Researcher: The target is the FKBP-type PPIase domain of human peptidyl-prolyl cis-trans isomerase FKBP3.

Target sequence: GDVVHCWYTGTLQDGTVFDTNIQTSAKKKKNAKPLSFKVGVGKVIRGWDEALLTMSKGEKARLEIEPEWAYGKKGQPDAKIPPNAKLTFEVELVDID

Starting minibinder: QQQQQQQKAAKKLEKKIKKKYKKLFKKVLKAAKKGGLDEIPDQFFPPGFLNMMQQFMQLMQQA

In silico complex, binder last:
Amino acid sequence: GDVVHCWYTGTLQDGTVFDTNIQTSAKKKKNAKPLSFKVGVGKVIRGWDEALLTMSKGEKARLEIEPEWAYGKKGQPDAKIPPNAKLTFEVELVDID
Amino acid sequence: QQQQQQQKAAKKLEKKIKKKYKKLFKKVLKAAKKGGLDEIPDQFFPPGFLNMMQQFMQLMQQA
């Protein structure tokens, strides 16, 4: 039930970045904030919940998440995640409340 | 003046969320009218949607 704060980049197996909160331009970097959410309650995919519950403050991890622990056979069209997609996330856990 | 600027930014962000995350935003708005965002079980939200929604909600509180 803790609230975590993290930076992330998500990629599909073909290398496409489908989601990130890491900004590369100096203007956008000034406005960037880490993502905050309650962990372990199903607000994010199961692979994220399980990984973040085991990570320490300041830890960086590469997550390779099989579809069964991500969006499964349905995918997530709004996020451009196709059915049966294995997802790669680079995640940095910057704070735990 | 400050409140008007925050309201303008909130509407701009709302339009961006509606464009990018149309189905998810509709689902969340229905739930918010009935009991709030915390009442939506097993959402498995994309992190980008959560990020934009958090920014949106923060702007709405400041307005």

All structures and binding effects here are computed predictions rather than measurements.

What does K23->R + N51->Q do to the binder?

Modeller: K23 starts with a backbone hydrogen bond to target D78, and N51 rests against target L35. The predicted effect is positive, and this variant becomes the parent for further swaps. R23 keeps the bond and packs against target P77 and D78, while Q51 adds hydrogen bonds to target N21 and the K33 backbone. Longer reach may help at either position.

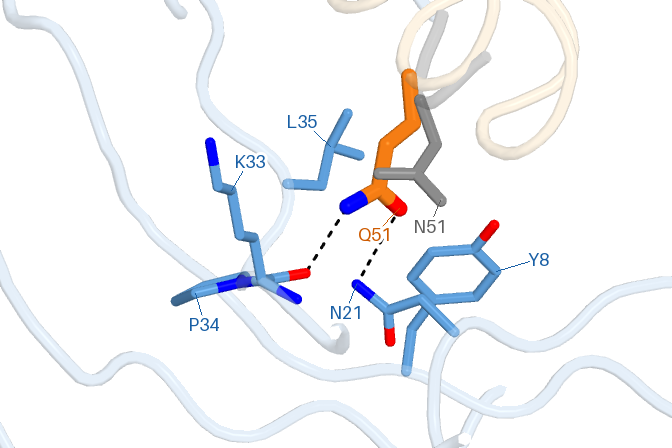
N51->Q, with the old side chain gray, the new one orange, and target Y8, N21, K33, P34 and L35 blue. Dashes in these pictures mark polar contacts in a single prediction; a bond that most other predictions lack is treated as absent in the text.

Researcher: What about K20->H + Y21->R?

Modeller: K20, in the first helix, grazes target D78, and loop residue Y21 lies against it. The predicted effect is strongly negative, so the parent stays. No reliable pose emerges. Losing the aromatic packing may matter, but the swaps are not separated.

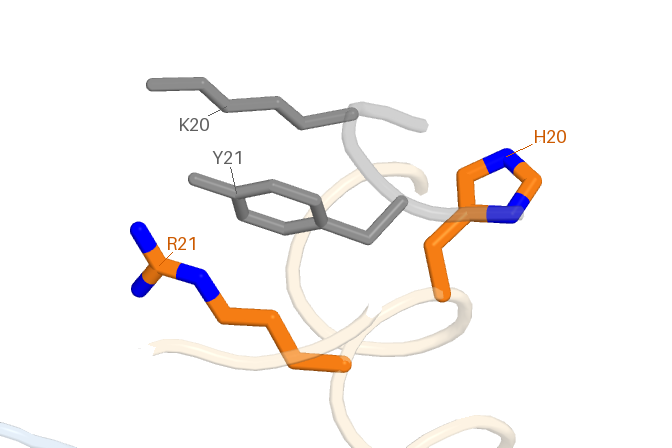
K20->H + Y21->R, with the old binder laid onto the new pose and no target residue near enough to draw.

Researcher: And R23->K + L24->E + Q51->N?

Modeller: This undoes the first swaps and replaces L24, in the second helix, which touches target Q76 and D78 and bonds to D78 through its backbone. The predicted effect is negative by a wide margin, with no dependable placement of the binder. Since K23 and N51 are tolerated in the starting design, suspicion falls on putting a glutamate beside the target's aspartate.

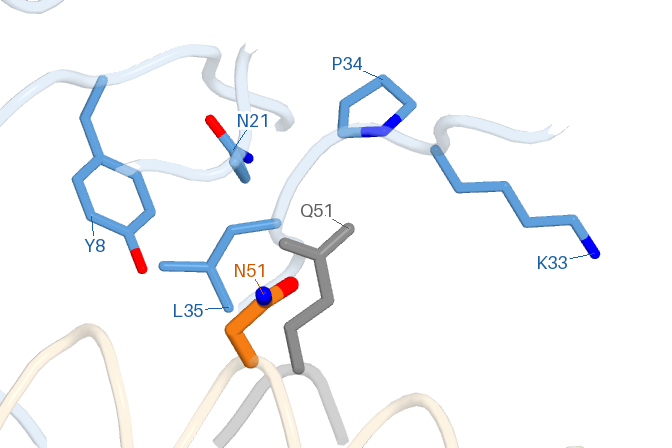
Q51->N beside target Y8, N21, K33, P34 and L35.

Researcher: How does I40->L fare?

Modeller: I40 is a loop residue without a stable target contact. The predicted effect is neutral, and I40 stays. Leucine finds no lasting contact either, which may explain the indifference.

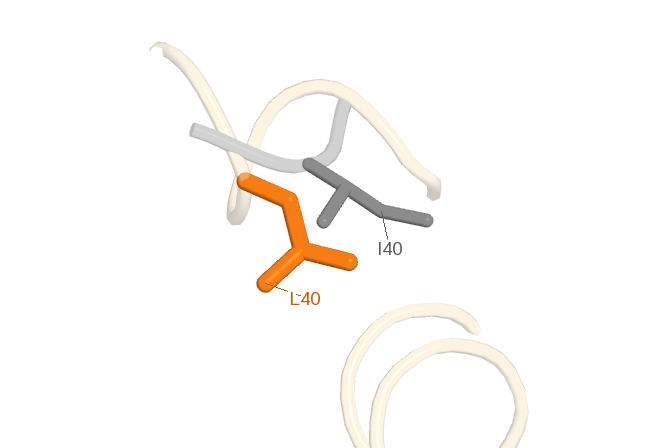
I40->L, with the old binder overlaid on the new pose and no target residue within drawing range.

Researcher: What happens with K22->P + D42->P?

Modeller: K22, in the second helix, only brushes target D78, and loop residue D42 has no consistent partner. The predicted effect is probably negative, so the pair is dropped. P22 packs against target D78 and P42 against target K43, but binder F44 loses target G42, V44 and I45. A stiffer loop may pull it off that nonpolar patch.

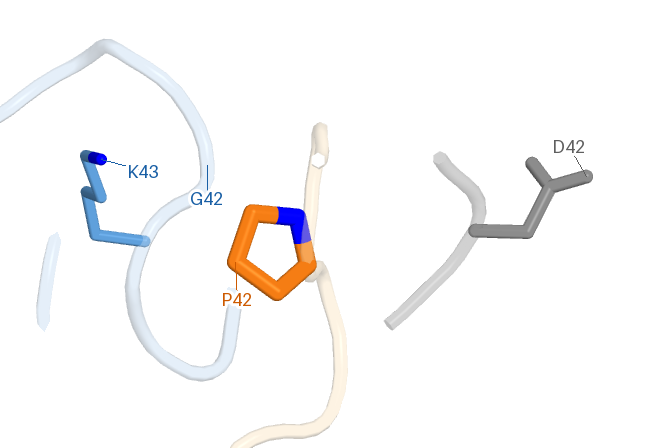
D42->P near target G42 and K43, with the old binder laid onto the new pose.

Researcher: And K22->P + L24->I + F44->P?

Modeller: K22 skims target D78, L24 meets target Q76 and D78, and F44, in the loop, covers target G42, V44 and I45. A slightly positive predicted effect makes this the parent. P22 now presses on D78, I24 preserves leucine's contacts, and P44 holds V44 and I45. The prolines may steady the bound shape, though no single swap can take the credit.

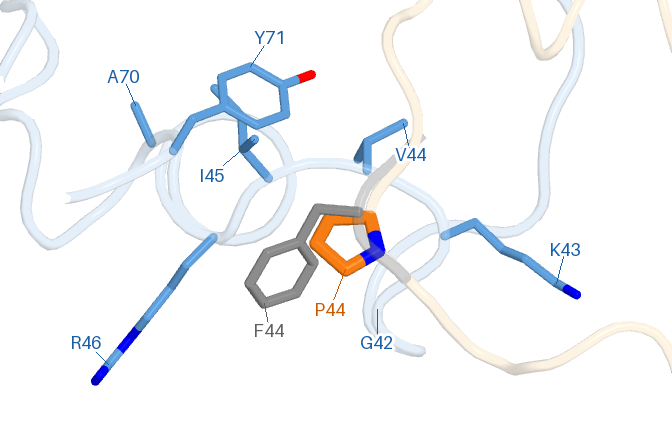
F44->P among target G42, K43, V44, I45 and Y71.

Researcher: What comes of Y21->E + R23->H + I24->N?

Modeller: All three old residues touch target D78, with R23 now forming a salt bridge. The predicted effect is neutral, leaving the parent in place. E21 brings a like charge near D78, but H23 hydrogen-bonds to D78 and N24 to target Q76. These bonds may offset the repulsion and the lost bridge.

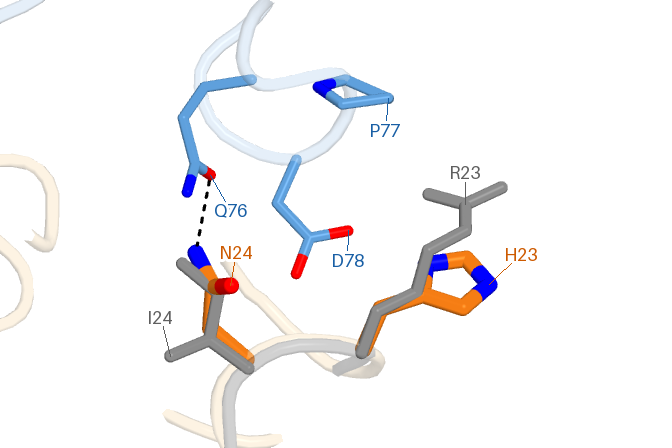
R23->H + I24->N beside target Q76, P77 and D78.

Researcher: What about P22->K + Q51->N?

Modeller: P22 sits against target D78, while Q51, in the third helix, engages target N21, K33 and L35. Here the predicted effect is negative. Both replacements make only glancing contact, and binder R23 loses its salt bridge. Loosening at either site could be responsible.

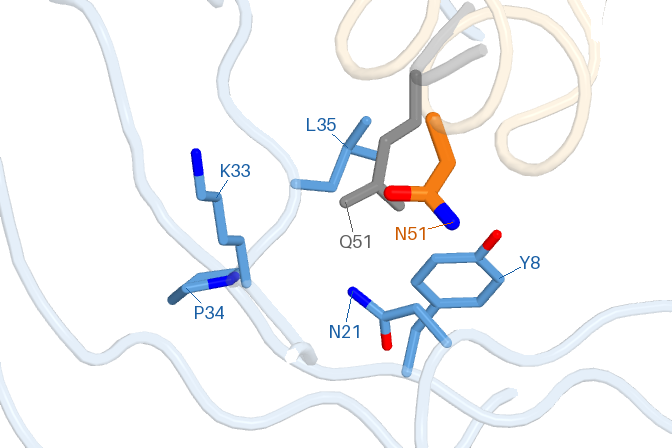
Q51->N with target Y8, N21, K33, P34 and L35.

Researcher: And R23->H + P47->Y + G48->W?

Modeller: R23 pairs with target D78. In the third helix, P47 nestles against target Y8 and W48, and the G48 backbone bonds to target Y8 and D19. The predicted effect is strongly negative, and the pose is uncertain. H23 is tolerated in an earlier variant, so crowding of the aromatic pocket by bulky rings seems the likelier cause.

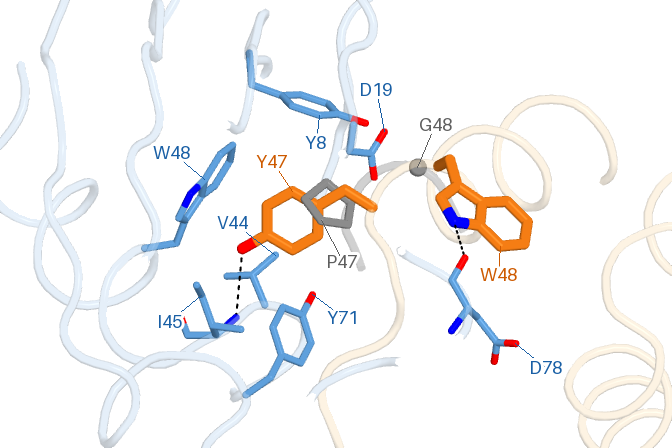
P47->Y + G48->W among target Y8, D19, V44, I45, W48 and Y71.

Researcher: How about P47->F + G48->K + L50->N?

Modeller: Along with the same pocket residues, this replaces L50, which leans on target L35 and F37. Again the predicted effect is heavily negative, without a trustworthy pose. The compact proline-glycine pair may be needed for fit, though making position 50 polar could also cost something.

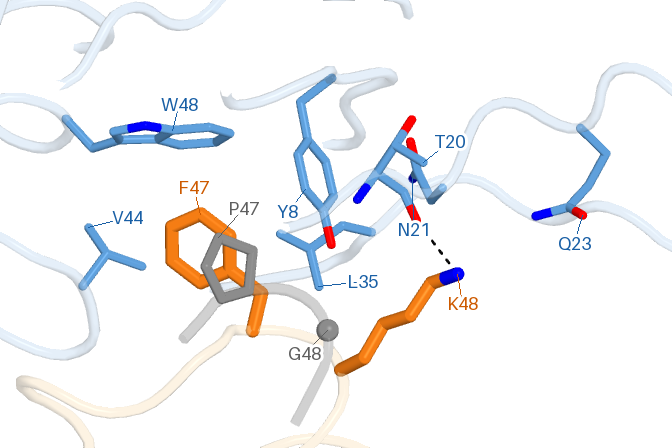
P47->F + G48->K near target Y8, N21, L35, V44 and W48.

Researcher: What does F45->Y + Q51->N give?

Modeller: The backbone of loop residue F45 bonds to target K43 and Y71, and Q51 bonds to target N21 and K33. The predicted effect is neutral, so neither swap is kept. Y45 retains the backbone bonds, while N51 keeps only packing against target L35. New backbone bonds from binder L37 and I40 to target K43 may compensate.

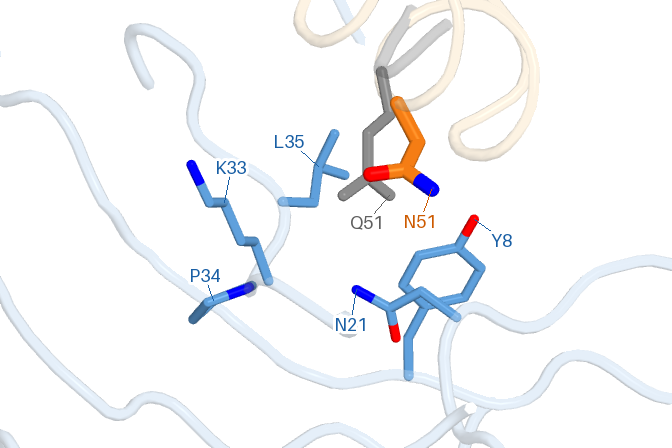
Q51->N facing target Y8, N21, K33, P34 and L35.

Researcher: And I24->R + Q51->M?

Modeller: I24 lies against target Q76 and D78, and Q51 contacts target N21, K33 and L35. This variant has a negative predicted effect. R24 keeps just its backbone bond, M51 touches N21 and L35 without hydrogen bonding, and binder R23 loses its salt bridge. Disturbed packing around D78 is a plausible cause, although the methionine may contribute.

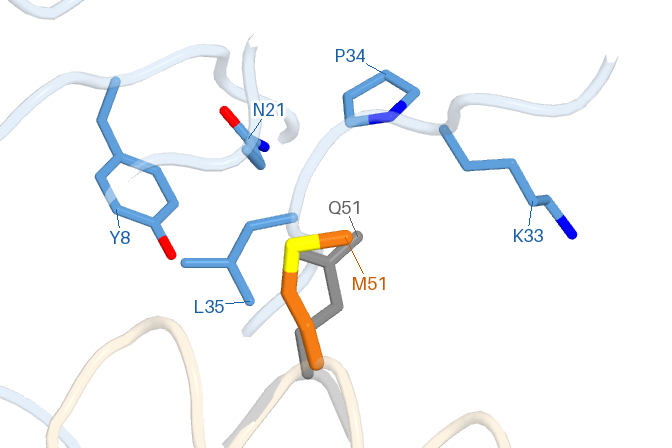
Q51->M beside target Y8, N21, K33, P34 and L35.

Researcher: What about R23->L + G48->Y?

Modeller: R23 supplies the salt bridge to target D78, and G48 bonds to target Y8 and D19. The predicted effect comes out negative. L23 still packs against target P77 and D78 but has no charge. Y48 keeps the backbone bonds, yet binder Q51 loses its hydrogen bonds. Either the missing charge or a nudged third helix could account for it.

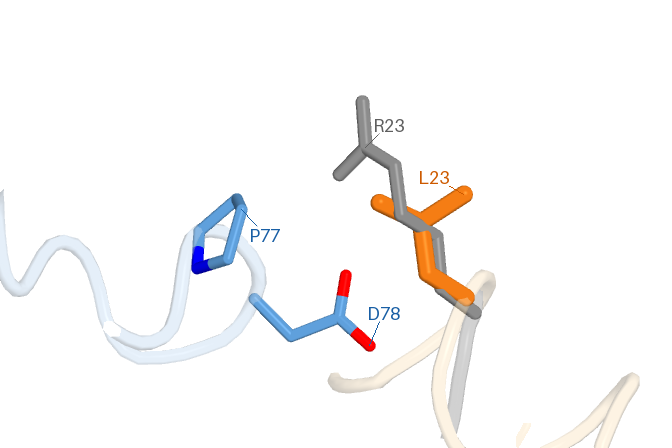
R23->L against target P77 and D78.

Researcher: What does Q51->L do alone?

Modeller: It removes the amide that bonds to target N21 and K33. The predicted effect is neutral, and Q51 remains. Leucine still meets target L35, and binder Q54 gains a bond to the target P34 backbone. Glutamine's hydrogen bonds therefore look dispensable.

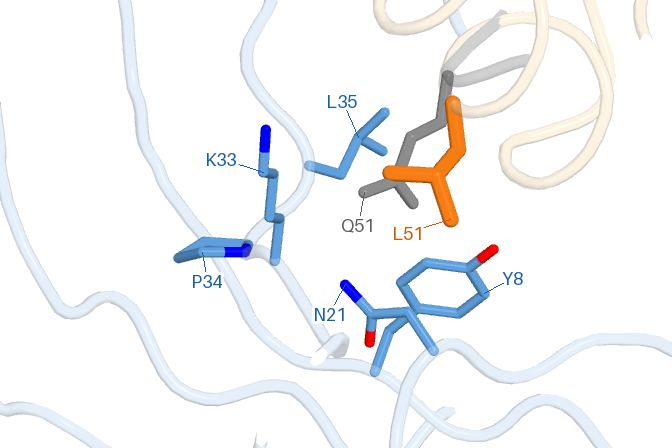
Q51->L near target Y8, N21, K33, P34 and L35.

Researcher: And R23->Y?

Modeller: R23 packs against target P77 and D78 and complements the aspartate's charge. The predicted effect is negative. Tyrosine retains only the backbone bond, and binder Y21 and P22 also lose their packing on D78. A flexible, positive side chain seems to suit this acidic spot better than a large neutral ring.

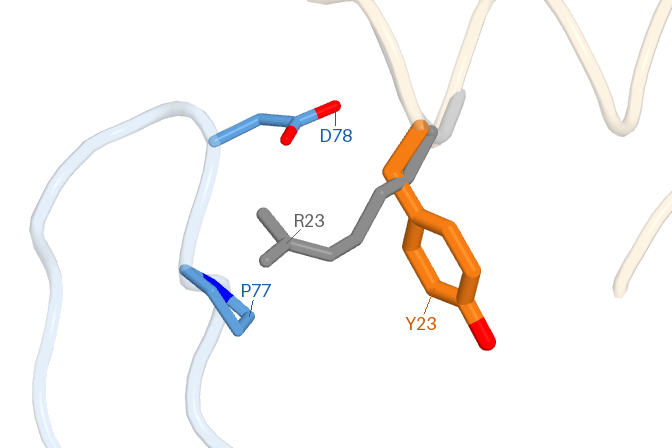
R23->Y beside target P77 and D78.

Researcher: How does L37->M + F45->Y turn out?

Modeller: Both lie in the loop, where L37 has no persistent contact and the F45 backbone bonds to target K43 and Y71. The predicted effect is slightly positive, giving a new parent. M37 grazes K43, Y45 keeps the bonds, and binder L50 shifts from target L35 and F37 to K43. A snugger fit around that lysine may help, but neither swap is isolated.

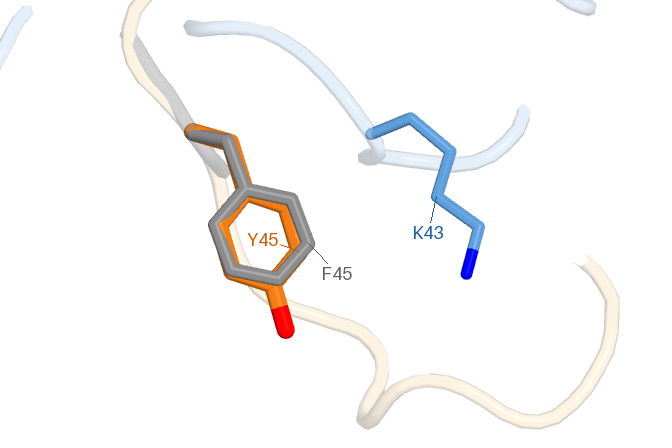
F45->Y next to target K43.

Researcher: What about Q51->V?

Modeller: Q51 still bonds to target N21 and K33 and touches L35. With a neutral predicted effect, the parent stands. Valine packs against target Y8 and L35, suggesting that nonpolar contact can substitute for the hydrogen bonds.

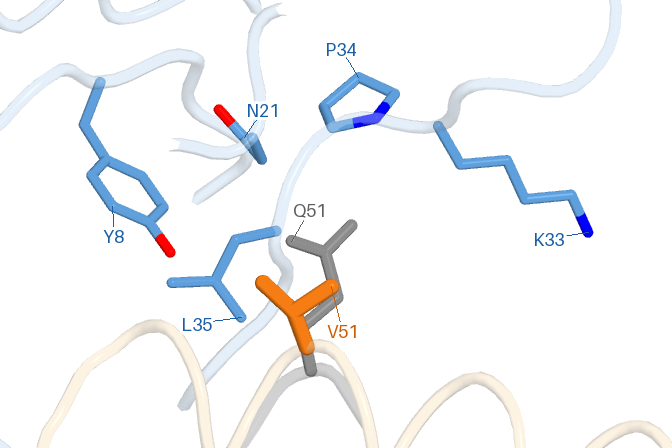
Q51->V among target Y8, N21, K33, P34 and L35.

Researcher: And Q54->H?

Modeller: Q54, in the third helix, hydrogen-bonds to the target S36 backbone. The predicted effect is negligible, so Q54 stays. Histidine makes no lasting contact, while the binder M37 backbone gains a bond to target K43. The S36 bond is presumably minor or compensated.

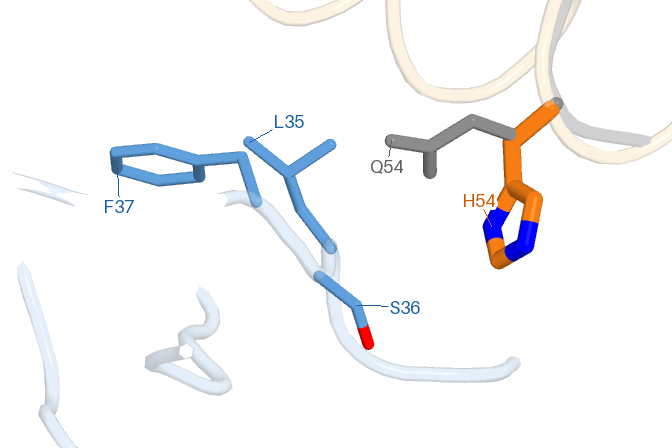
Q54->H near target L35, S36 and F37.

Researcher: What does E39->A do?

Modeller: E39 sits in the loop with no regular target partner. The predicted effect is positive, and the swap is kept. Alanine has no partner either, and binder L50 loses its packing against target K43, so the contacts do not explain the gain.

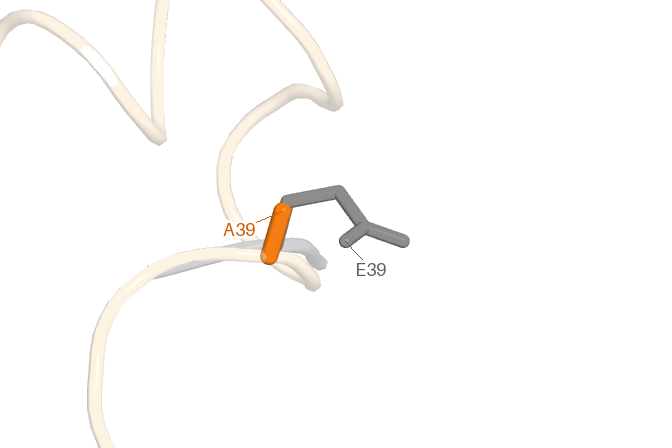
E39->A, with no target residue close enough to show.

Researcher: Which design is best overall?

Modeller: The one carrying K22->P + K23->R + L24->I + L37->M + E39->A + F44->P + F45->Y + N51->Q. Against the start, the predicted effect is strongly positive, with moderate confidence in the modelled interface.

Final sequence: QQQQQQQKAAKKLEKKIKKKYPRIFKKVLKAAKKGGMDAIPDQPYPPGFLQMMQQFMQLMQQA

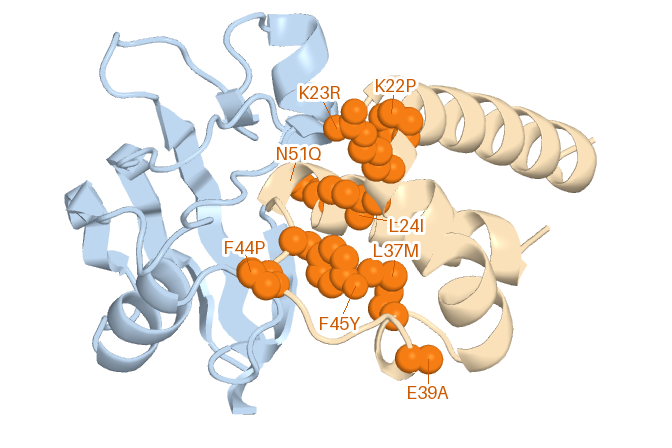
The final complex, with the target pale blue, the binder pale orange and side chains that differ from the start as orange spheres.

Researcher: What does this target want from a binder?

Modeller: The predictions favor binder positions 21 to 24 wrapped around target D78, with backbone bonds from 23 and 24. Tyrosine, proline, arginine and isoleucine serve well there, although a polar set with H23 and N24 does about equally. Tyrosine at 23 is disfavored, as are the combinations that put a charge at 24 or arginine at 21.

In the binder's loop, they favor proline at 44 against target V44 and I45, an aromatic residue at 45 whose backbone bonds to target K43 and Y71, and alanine over glutamate at 39.

Binder P47 and G48 are best left compact beside target Y8, D19 and W48, since every variant enlarging either fares worse, though always alongside other swaps. Position 51 is more forgiving: glutamine, leucine and valine all reach target L35 with similar predicted binding.